# Fitting a nanobody to a bacterial lactoylglutathione lyase-like lyase

This site on a bacterial lactoylglutathione lyase-like lyase mixes leucines and aromatic rings with charged and polar groups. A binder has to cover the greasy surface without leaving polar atoms buried and unpaired. All structures and outcomes described here are computed, and none is measured.

Target sequence: MEIKKILTRLYVNDINTAIEFYKKLLNQDCDLRFKYTEMNLELAQIGNILILGGNHEALKPFKDTKATFLVDSVIEFREFLLKNDAVIVRDLKKVPTGMNLTVKHLDGTIVEYVEHKNINS

Starting nanobody: QVQLQESGGGSVQAGGSLRLSCVASGSISGIFSMDWYRQAPGKQRELVAGIIYNGDTDYGDFVKGRFTISRDNAKNTVYLQMDSLKPEDTAVYYCAANGFPIEGLDEQYWGHGTQVTVSS

Co-folded model of the target and the binder:
């Protein structure tokens, strides 16, 4: 059971301005940028920051989630979290890139747990 | 939008090698991961290999050790080096690109496929 990386989520209305600012602040390039056009939602990763950009309505379904934890096994984390008073917000979902899970920790913090696919799983 | 074009397929004898290429057009910086799939006649499409934006790779059990996936960002290209080919590797090979998944959202793009034929 290993956390590989923690991404802090930032929610902004103007993602272009935010990307320019955080590239300078962190002295790092934007690693990833992707747009869900029909949702008017855009994502960018710079180091350990995950920026979600959109208008208020586009951000509303995501805005309560504070972080993304990249992990080795969402199944093992799910078992651990449920034993430690976490509540499932969005249960295990298989996606083309692996598997994800969204939980509320015992302190009320909402986190998405993401496992990159293991082709043998 | 991302468009994918595979090349490098063909016919080879068992024990031979092939190198497949997948060239992406559009913005490759918006791609979270790229994969190779294959589909033999009468069989389900199966995942062969994948590479994510940071260079990490993974392979199916059947092909681990014989195939190598790699990425050249300067050329917007992903490769599949296939060595020690067997007749069972005969299939159409497809390149796929995956967008950034988030809380139940995902997008996937596919190439047209390239035929690989391995004869005894």
């Amino acid at each position: 059971m290993e956390i590989k990386k923690i991404l802090t989520r930032l929610y902004v209305n103007d993602i272009n301005t935010a990307i320019e600012f955080y590239k300078k602040l962190l002295n790092q390039d934007c690693d990833l940028r992707f747009k869900y056009t029909e949702m008017n939602l855009e994502l960018a990763q710079i180091g350990n920051i995950l920026i979600l950009g959109g208008n208020h309505e586009a951000l509303k379904p995501f805005k309560d989630t504070k972080a993304t934890f990249l992990v080795d096994s969402v199944i093992e984390f799910r078992e651990f979290l449920l034993k430690n008073d976490a509540v499932i917000v969005r249960d295990l979902k298989k996606v083309p890139t692996g598997m994800n899970l969204t939980v509320k920790h015992l302190d009320g913090t909402i986190v998405e747990y993401v496992e990159h696919k293991n082709i043998n799983s | 939008q991302v468009q994918l074009q595979e090349s490098g397929g063909g016919s080879v004898q068992a024990g031979g090698s092939l190198r497949l290429s997948c060239v992406a057009s559009g913005s490759i910086s918006g791609i979270f991961s790229m994969d190779w799939y294959r589909q033999a006649p009468g069989k389900q499409r199966e995942l062969v290999a994948g590479i994510i934006y940071n260079g990490d790779t993974d392979y199916g059990d059947f092909v681990k050790g014989r195939f190598t996936i790699s990425r050249d960002n300067a050329k917007n290209t992903v490769y599949l080096q296939m060595d020690s080919l067997k007749p069972e590797d005969t299939a159409v090979y497809y390149c796929a690109a995956n967008g950034f998944p988030i809380e139940g959202l995902d997008e996937q793009y596919w190439g047209h496929g390239t035929q690989v034929t391995v004869s005894s």

Residues are numbered sequentially along each chain, not by an antibody scheme. Each trial alters the current lead, the best design so far, and is compared with it.

## The hydrophobic strands and the loops that meet them

Trial 1. Binder Phe100, in CDR3, lies against target Leu32, Phe34, Leu43 and Leu50. What does F100Y do?

Result: The change is favored by the calculation and enters the current lead. Tyrosine keeps that packing and adds a hydrogen bond to target Gln45, probably satisfying a polar group beside the greasy patch.

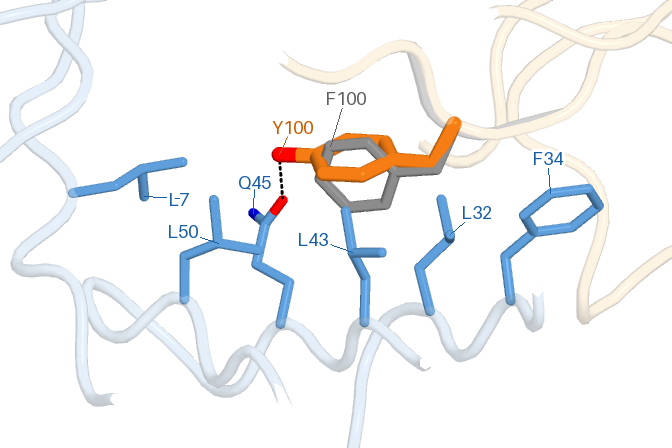
F100Y, with the old side chain gray, the new one orange and target residues, including Leu32, Phe34 and Gln45, blue. Dashes in these pictures mark polar contacts in a single prediction; the description keeps to bonds found in a majority of the models.

Trial 2. Binder Ile31 in CDR1 touches target Phe34, and binder Asp106 in CDR3 touches target Val95 and Pro96. How does I31N/D106L fare?

Result: The pair underperforms in silico and is dropped. Asn31 trades its packing for a backbone hydrogen bond with target Asp31, Leu106 keeps only Pro96, and binder Phe32 loses its packing. Disturbance of CDR1 may be responsible, but neither change is isolated.

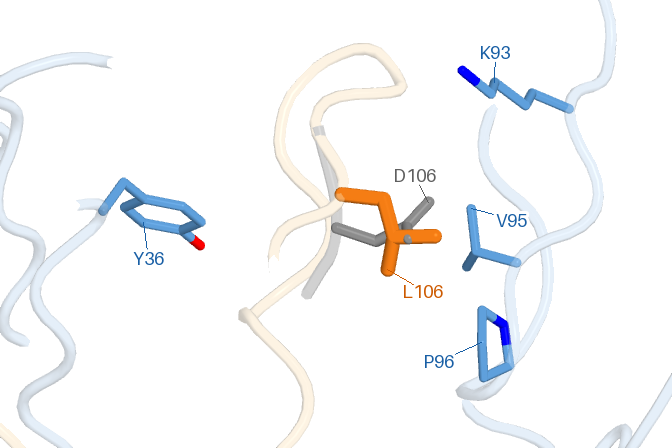
D106L beside target Lys93, Val95 and Pro96.

Trial 3. Binder Phe32, in CDR1, rests on target Leu32, Thr97 and His116. What follows from F32N?

Result: A large predicted loss leaves the current lead in place. No reliable placement emerges, so new contacts cannot be read. A small amide presumably cannot span the surface that the ring covers.

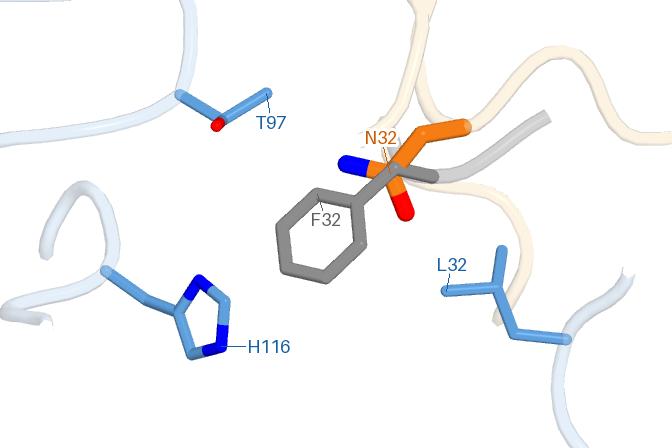
F32N with target Leu32, Thr97 and His116.

Trial 4. Binder Tyr53, in CDR2, touches target Leu32 and hydrogen-bonds to Gln45. Binder Glu103, in CDR3, forms a salt bridge with target Arg9 and a hydrogen bond with Thr65. What does Y53P/E103Q do?

Result: It is strongly disfavored by the calculation and discarded. The nanobody shifts, with Pro53 meeting target Phe34 and Gln103 leaving Arg9 for target Arg90 and Thr102. Both positions lose polar partners, and either could explain the outcome.

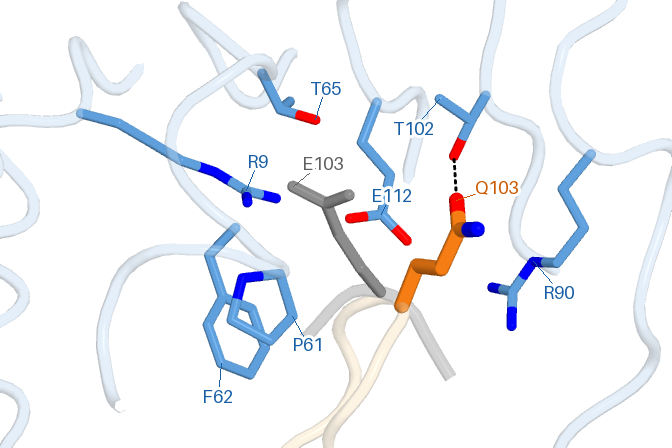
E103Q among target Arg9, Thr65, Arg90 and Thr102.

Trial 5. Binder Ile31 still leans on target Phe34. How does I31M compare?

Result: It outperforms the current lead in silico and is carried forward. Methionine also touches Phe34, while binder Tyr53 picks up contact with target Asp31. An unbranched chain may settle more easily, though the contacts explain little.

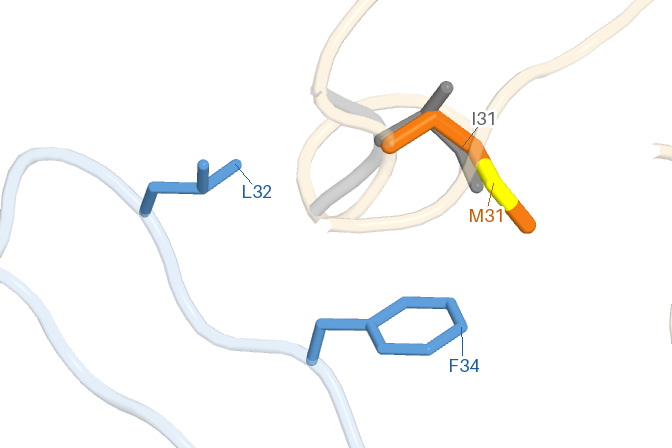
I31M next to target Leu32 and Phe34.

## CDR3 around target Phe34 and Leu43

Trial 6. Binder Gly99 only grazes target Phe34 and Thr97. What happens with G99W?

Result: The predicted loss is large, and glycine stays. Tryptophan reaches target Phe34 and Tyr36, but binder Tyr100 loses its bond to Gln45, and binder Ile102 and Leu105 also give up contacts. The added bulk seems to displace the loop.

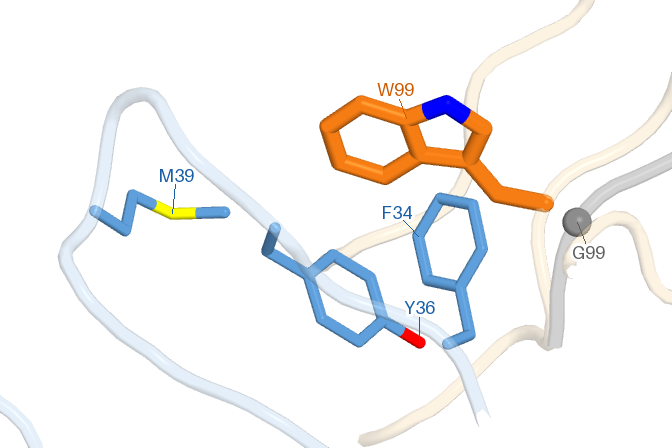
G99W with target Phe34, Tyr36 and Met39.

Trial 7. Binder Tyr100 covers the target's leucine patch and Phe34 and bonds to Gln45. What does Y100M bring?

Result: It underperforms badly in silico and is set aside. Methionine retains the leucines but loses Phe34, the Gln45 bond and a backbone bond to target Tyr36. Since phenylalanine and tyrosine both reach Phe34, ring shape probably matters beyond hydrophobicity.

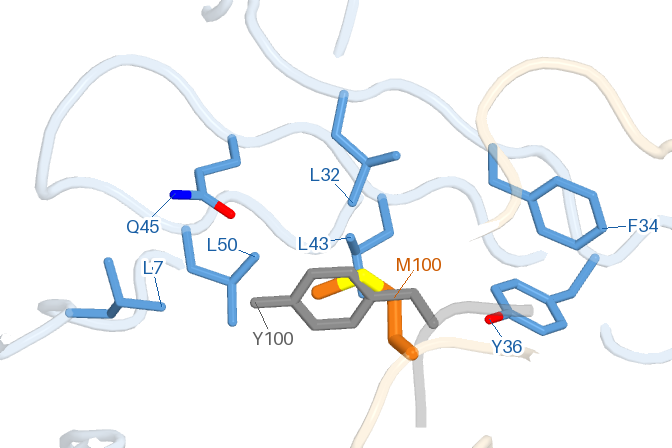
Y100M amid target Leu32, Phe34, Leu43, Gln45 and Leu50.

Trial 8. Binder Gly99 has no side chain and just brushes target Phe34 and Thr97. How does G99Y fare?

Result: The calculation strongly disfavors it, so the current lead stands. Tyr99 contacts Phe34, while binder Met31 loses that ring and binder Tyr100 loses its Gln45 bond. As with tryptophan, crowding or reduced backbone freedom is a plausible cause.

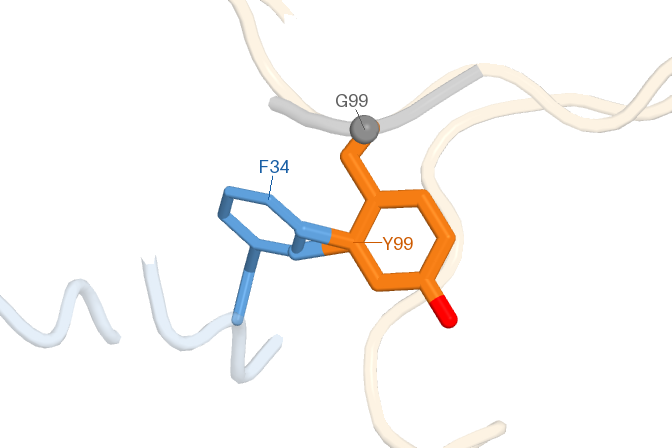
G99Y beside target Phe34.

Trial 9. Binder Ile102 nestles among target Arg9, Leu43, Leu52 and Phe62. What is the effect of I102P?

Result: A large predicted loss rules it out. Proline touches only Leu43, and binder Tyr100 loses target Phe34 and Gln45. Proline likely underfills the space while constraining the loop's backbone.

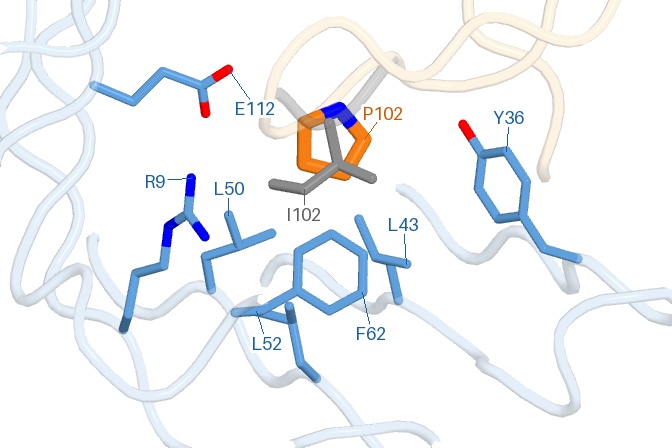
I102P among target Arg9, Leu43, Leu52 and Phe62.

## The target's loops at Ile119 and Pro96

Trial 10. Binder Asp58, in CDR2, touches target Ile119 and hydrogen-bonds to its backbone. What does D58H do?

Result: The calculation finds little difference, and Asp58 is retained. Histidine keeps the packing without the hydrogen bond, suggesting that this bond contributes little.

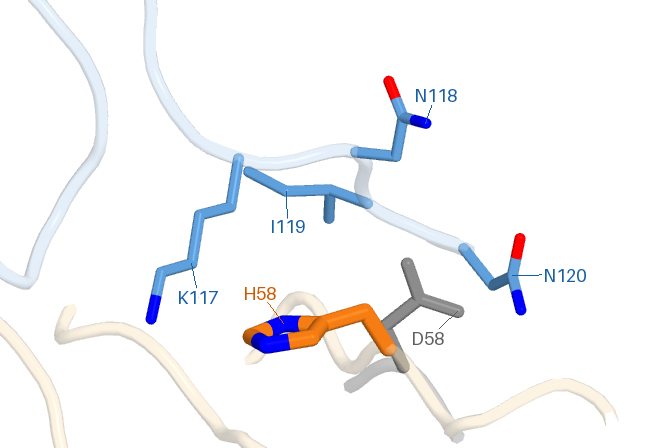
D58H near target Lys117, Asn118, Ile119 and Asn120.

Trial 11. In the current lead, binder Asp106 forms a salt bridge with target Lys93 and touches Val95 and Pro96. How does D106Q compare?

Result: The two are about level in silico, so the change is not kept. Glutamine preserves the packing and exchanges the salt bridge for hydrogen bonds to target Thr97, while binder Asp35 and Tyr37 lose target Lys117. These differences may cancel.

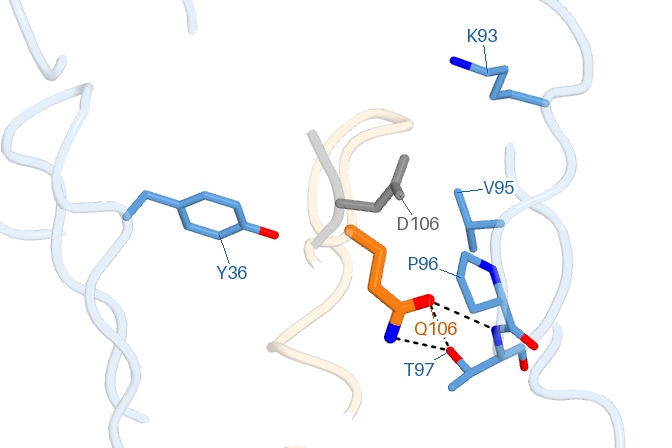
D106Q with target Lys93, Val95, Pro96 and Thr97.

## The region around target Arg9 and Glu112

Trial 12. Binder Glu103 pairs with target Arg9, bonds to Thr65 and touches Phe62, but sits near the like charge of target Glu112. What happens with E103T?

Result: It is heavily disfavored by the calculation and dropped. The modelled complex is too uncertain to show contacts. Short, branched threonine may be unable to reach Arg9.

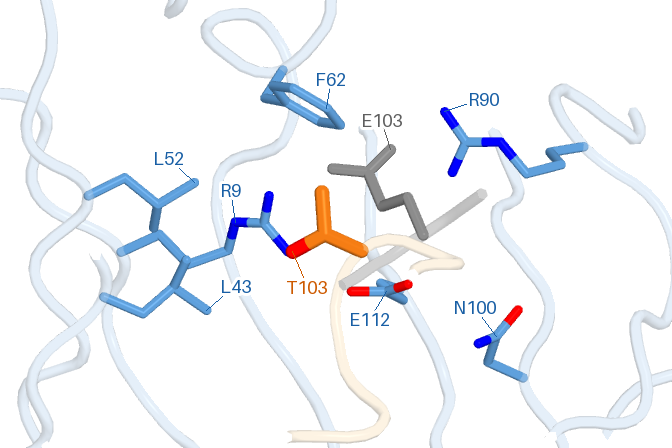
E103T with target Arg9, Phe62 and Glu112.

Trial 13. Binder Gly50, in CDR2, scarcely meets target Ile119, and binder Glu103 lies by target Arg9 and Glu112. What does G50L/E103N do?

Result: A predicted gain brings both changes into the current lead. Binder Leu50 settles against target Lys117 and Ile119. Asn103 hydrogen-bonds to Arg9 and keeps Phe62, and binder Gly104 adds a backbone bond to Glu112. Filling a gap and easing charge repulsion may both help, but their shares cannot be separated.

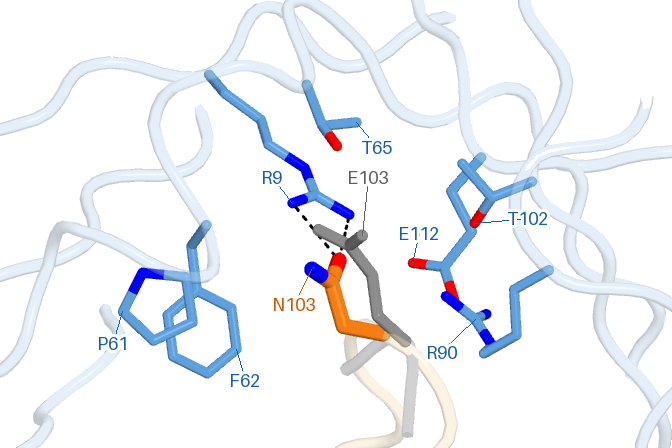
E103N among target Arg9, Phe62, Thr65 and Glu112.

Trial 14. Binder Asn103 bonds to target Arg9 and rests on Phe62. How does N103L fare?

Result: It underperforms by a wide margin in silico, and asparagine stays. Leucine contacts target Leu52 and Phe62 but cannot hydrogen-bond to Arg9. The extra packing apparently fails to compensate for leaving that charge without its partner.

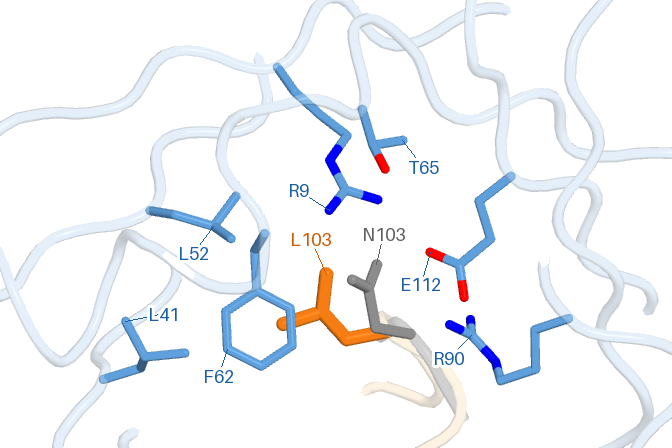
N103L beside target Arg9, Leu52 and Phe62.

Trial 15. Binder Gly30, in CDR1, skims target Leu32, Arg33 and Phe34, while binder Asn103 bonds to target Arg9. What follows from G30P/N103R?

Result: The pair is disfavored by the calculation and not adopted. Pro30 makes only faint contact. Arg103 leaves Arg9 and bonds to target Asn100 and the Asp91 backbone, close to the target's positive Arg90 and Lys93. Repulsion is a possible cause, as is a stiffened CDR1.

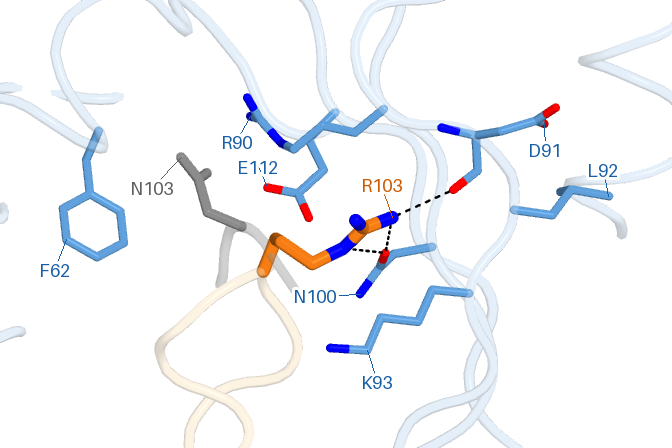
N103R with target Arg90, Asp91, Lys93 and Asn100.

## The whole interface

The best design overall comes from trial 13 and carries I31M/G50L/F100Y/E103N. It shows a large predicted gain over the start, and its interface is modelled with confidence.

Final nanobody: QVQLQESGGGSVQAGGSLRLSCVASGSISGMFSMDWYRQAPGKQRELVALIIYNGDTDYGDFVKGRFTISRDNAKNTVYLQMDSLKPEDTAVYYCAANGYPINGLDEQYWGHGTQVTVSS

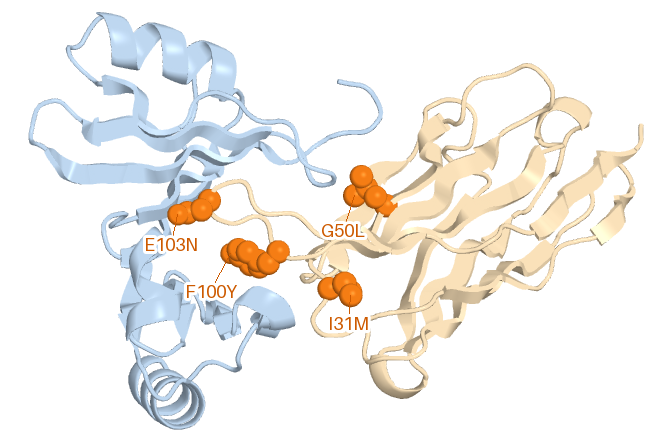
The final complex, with the target pale blue, the binder pale orange and side chains that differ from the start as orange spheres.

The predictions favor an interface built around CDR3. Binder position 100 does best with an aromatic ring that covers the target's leucines and Phe34 and offers a hydroxyl to Gln45. Position 102 suits a hydrophobic side chain such as isoleucine, and position 103 a polar one that engages target Arg9. Asparagine there is favored together with leucine at binder position 50, against target Lys117 and Ile119.

In CDR1, the calculation prefers methionine at 31 and phenylalanine at 32. Binder positions 58 and 106 tolerate the polar replacements tried. The predictions argue against bulky rings at binder position 99, proline at 102, removal of the ring at 32 or 100, and side chains at 103 that give up target Arg9.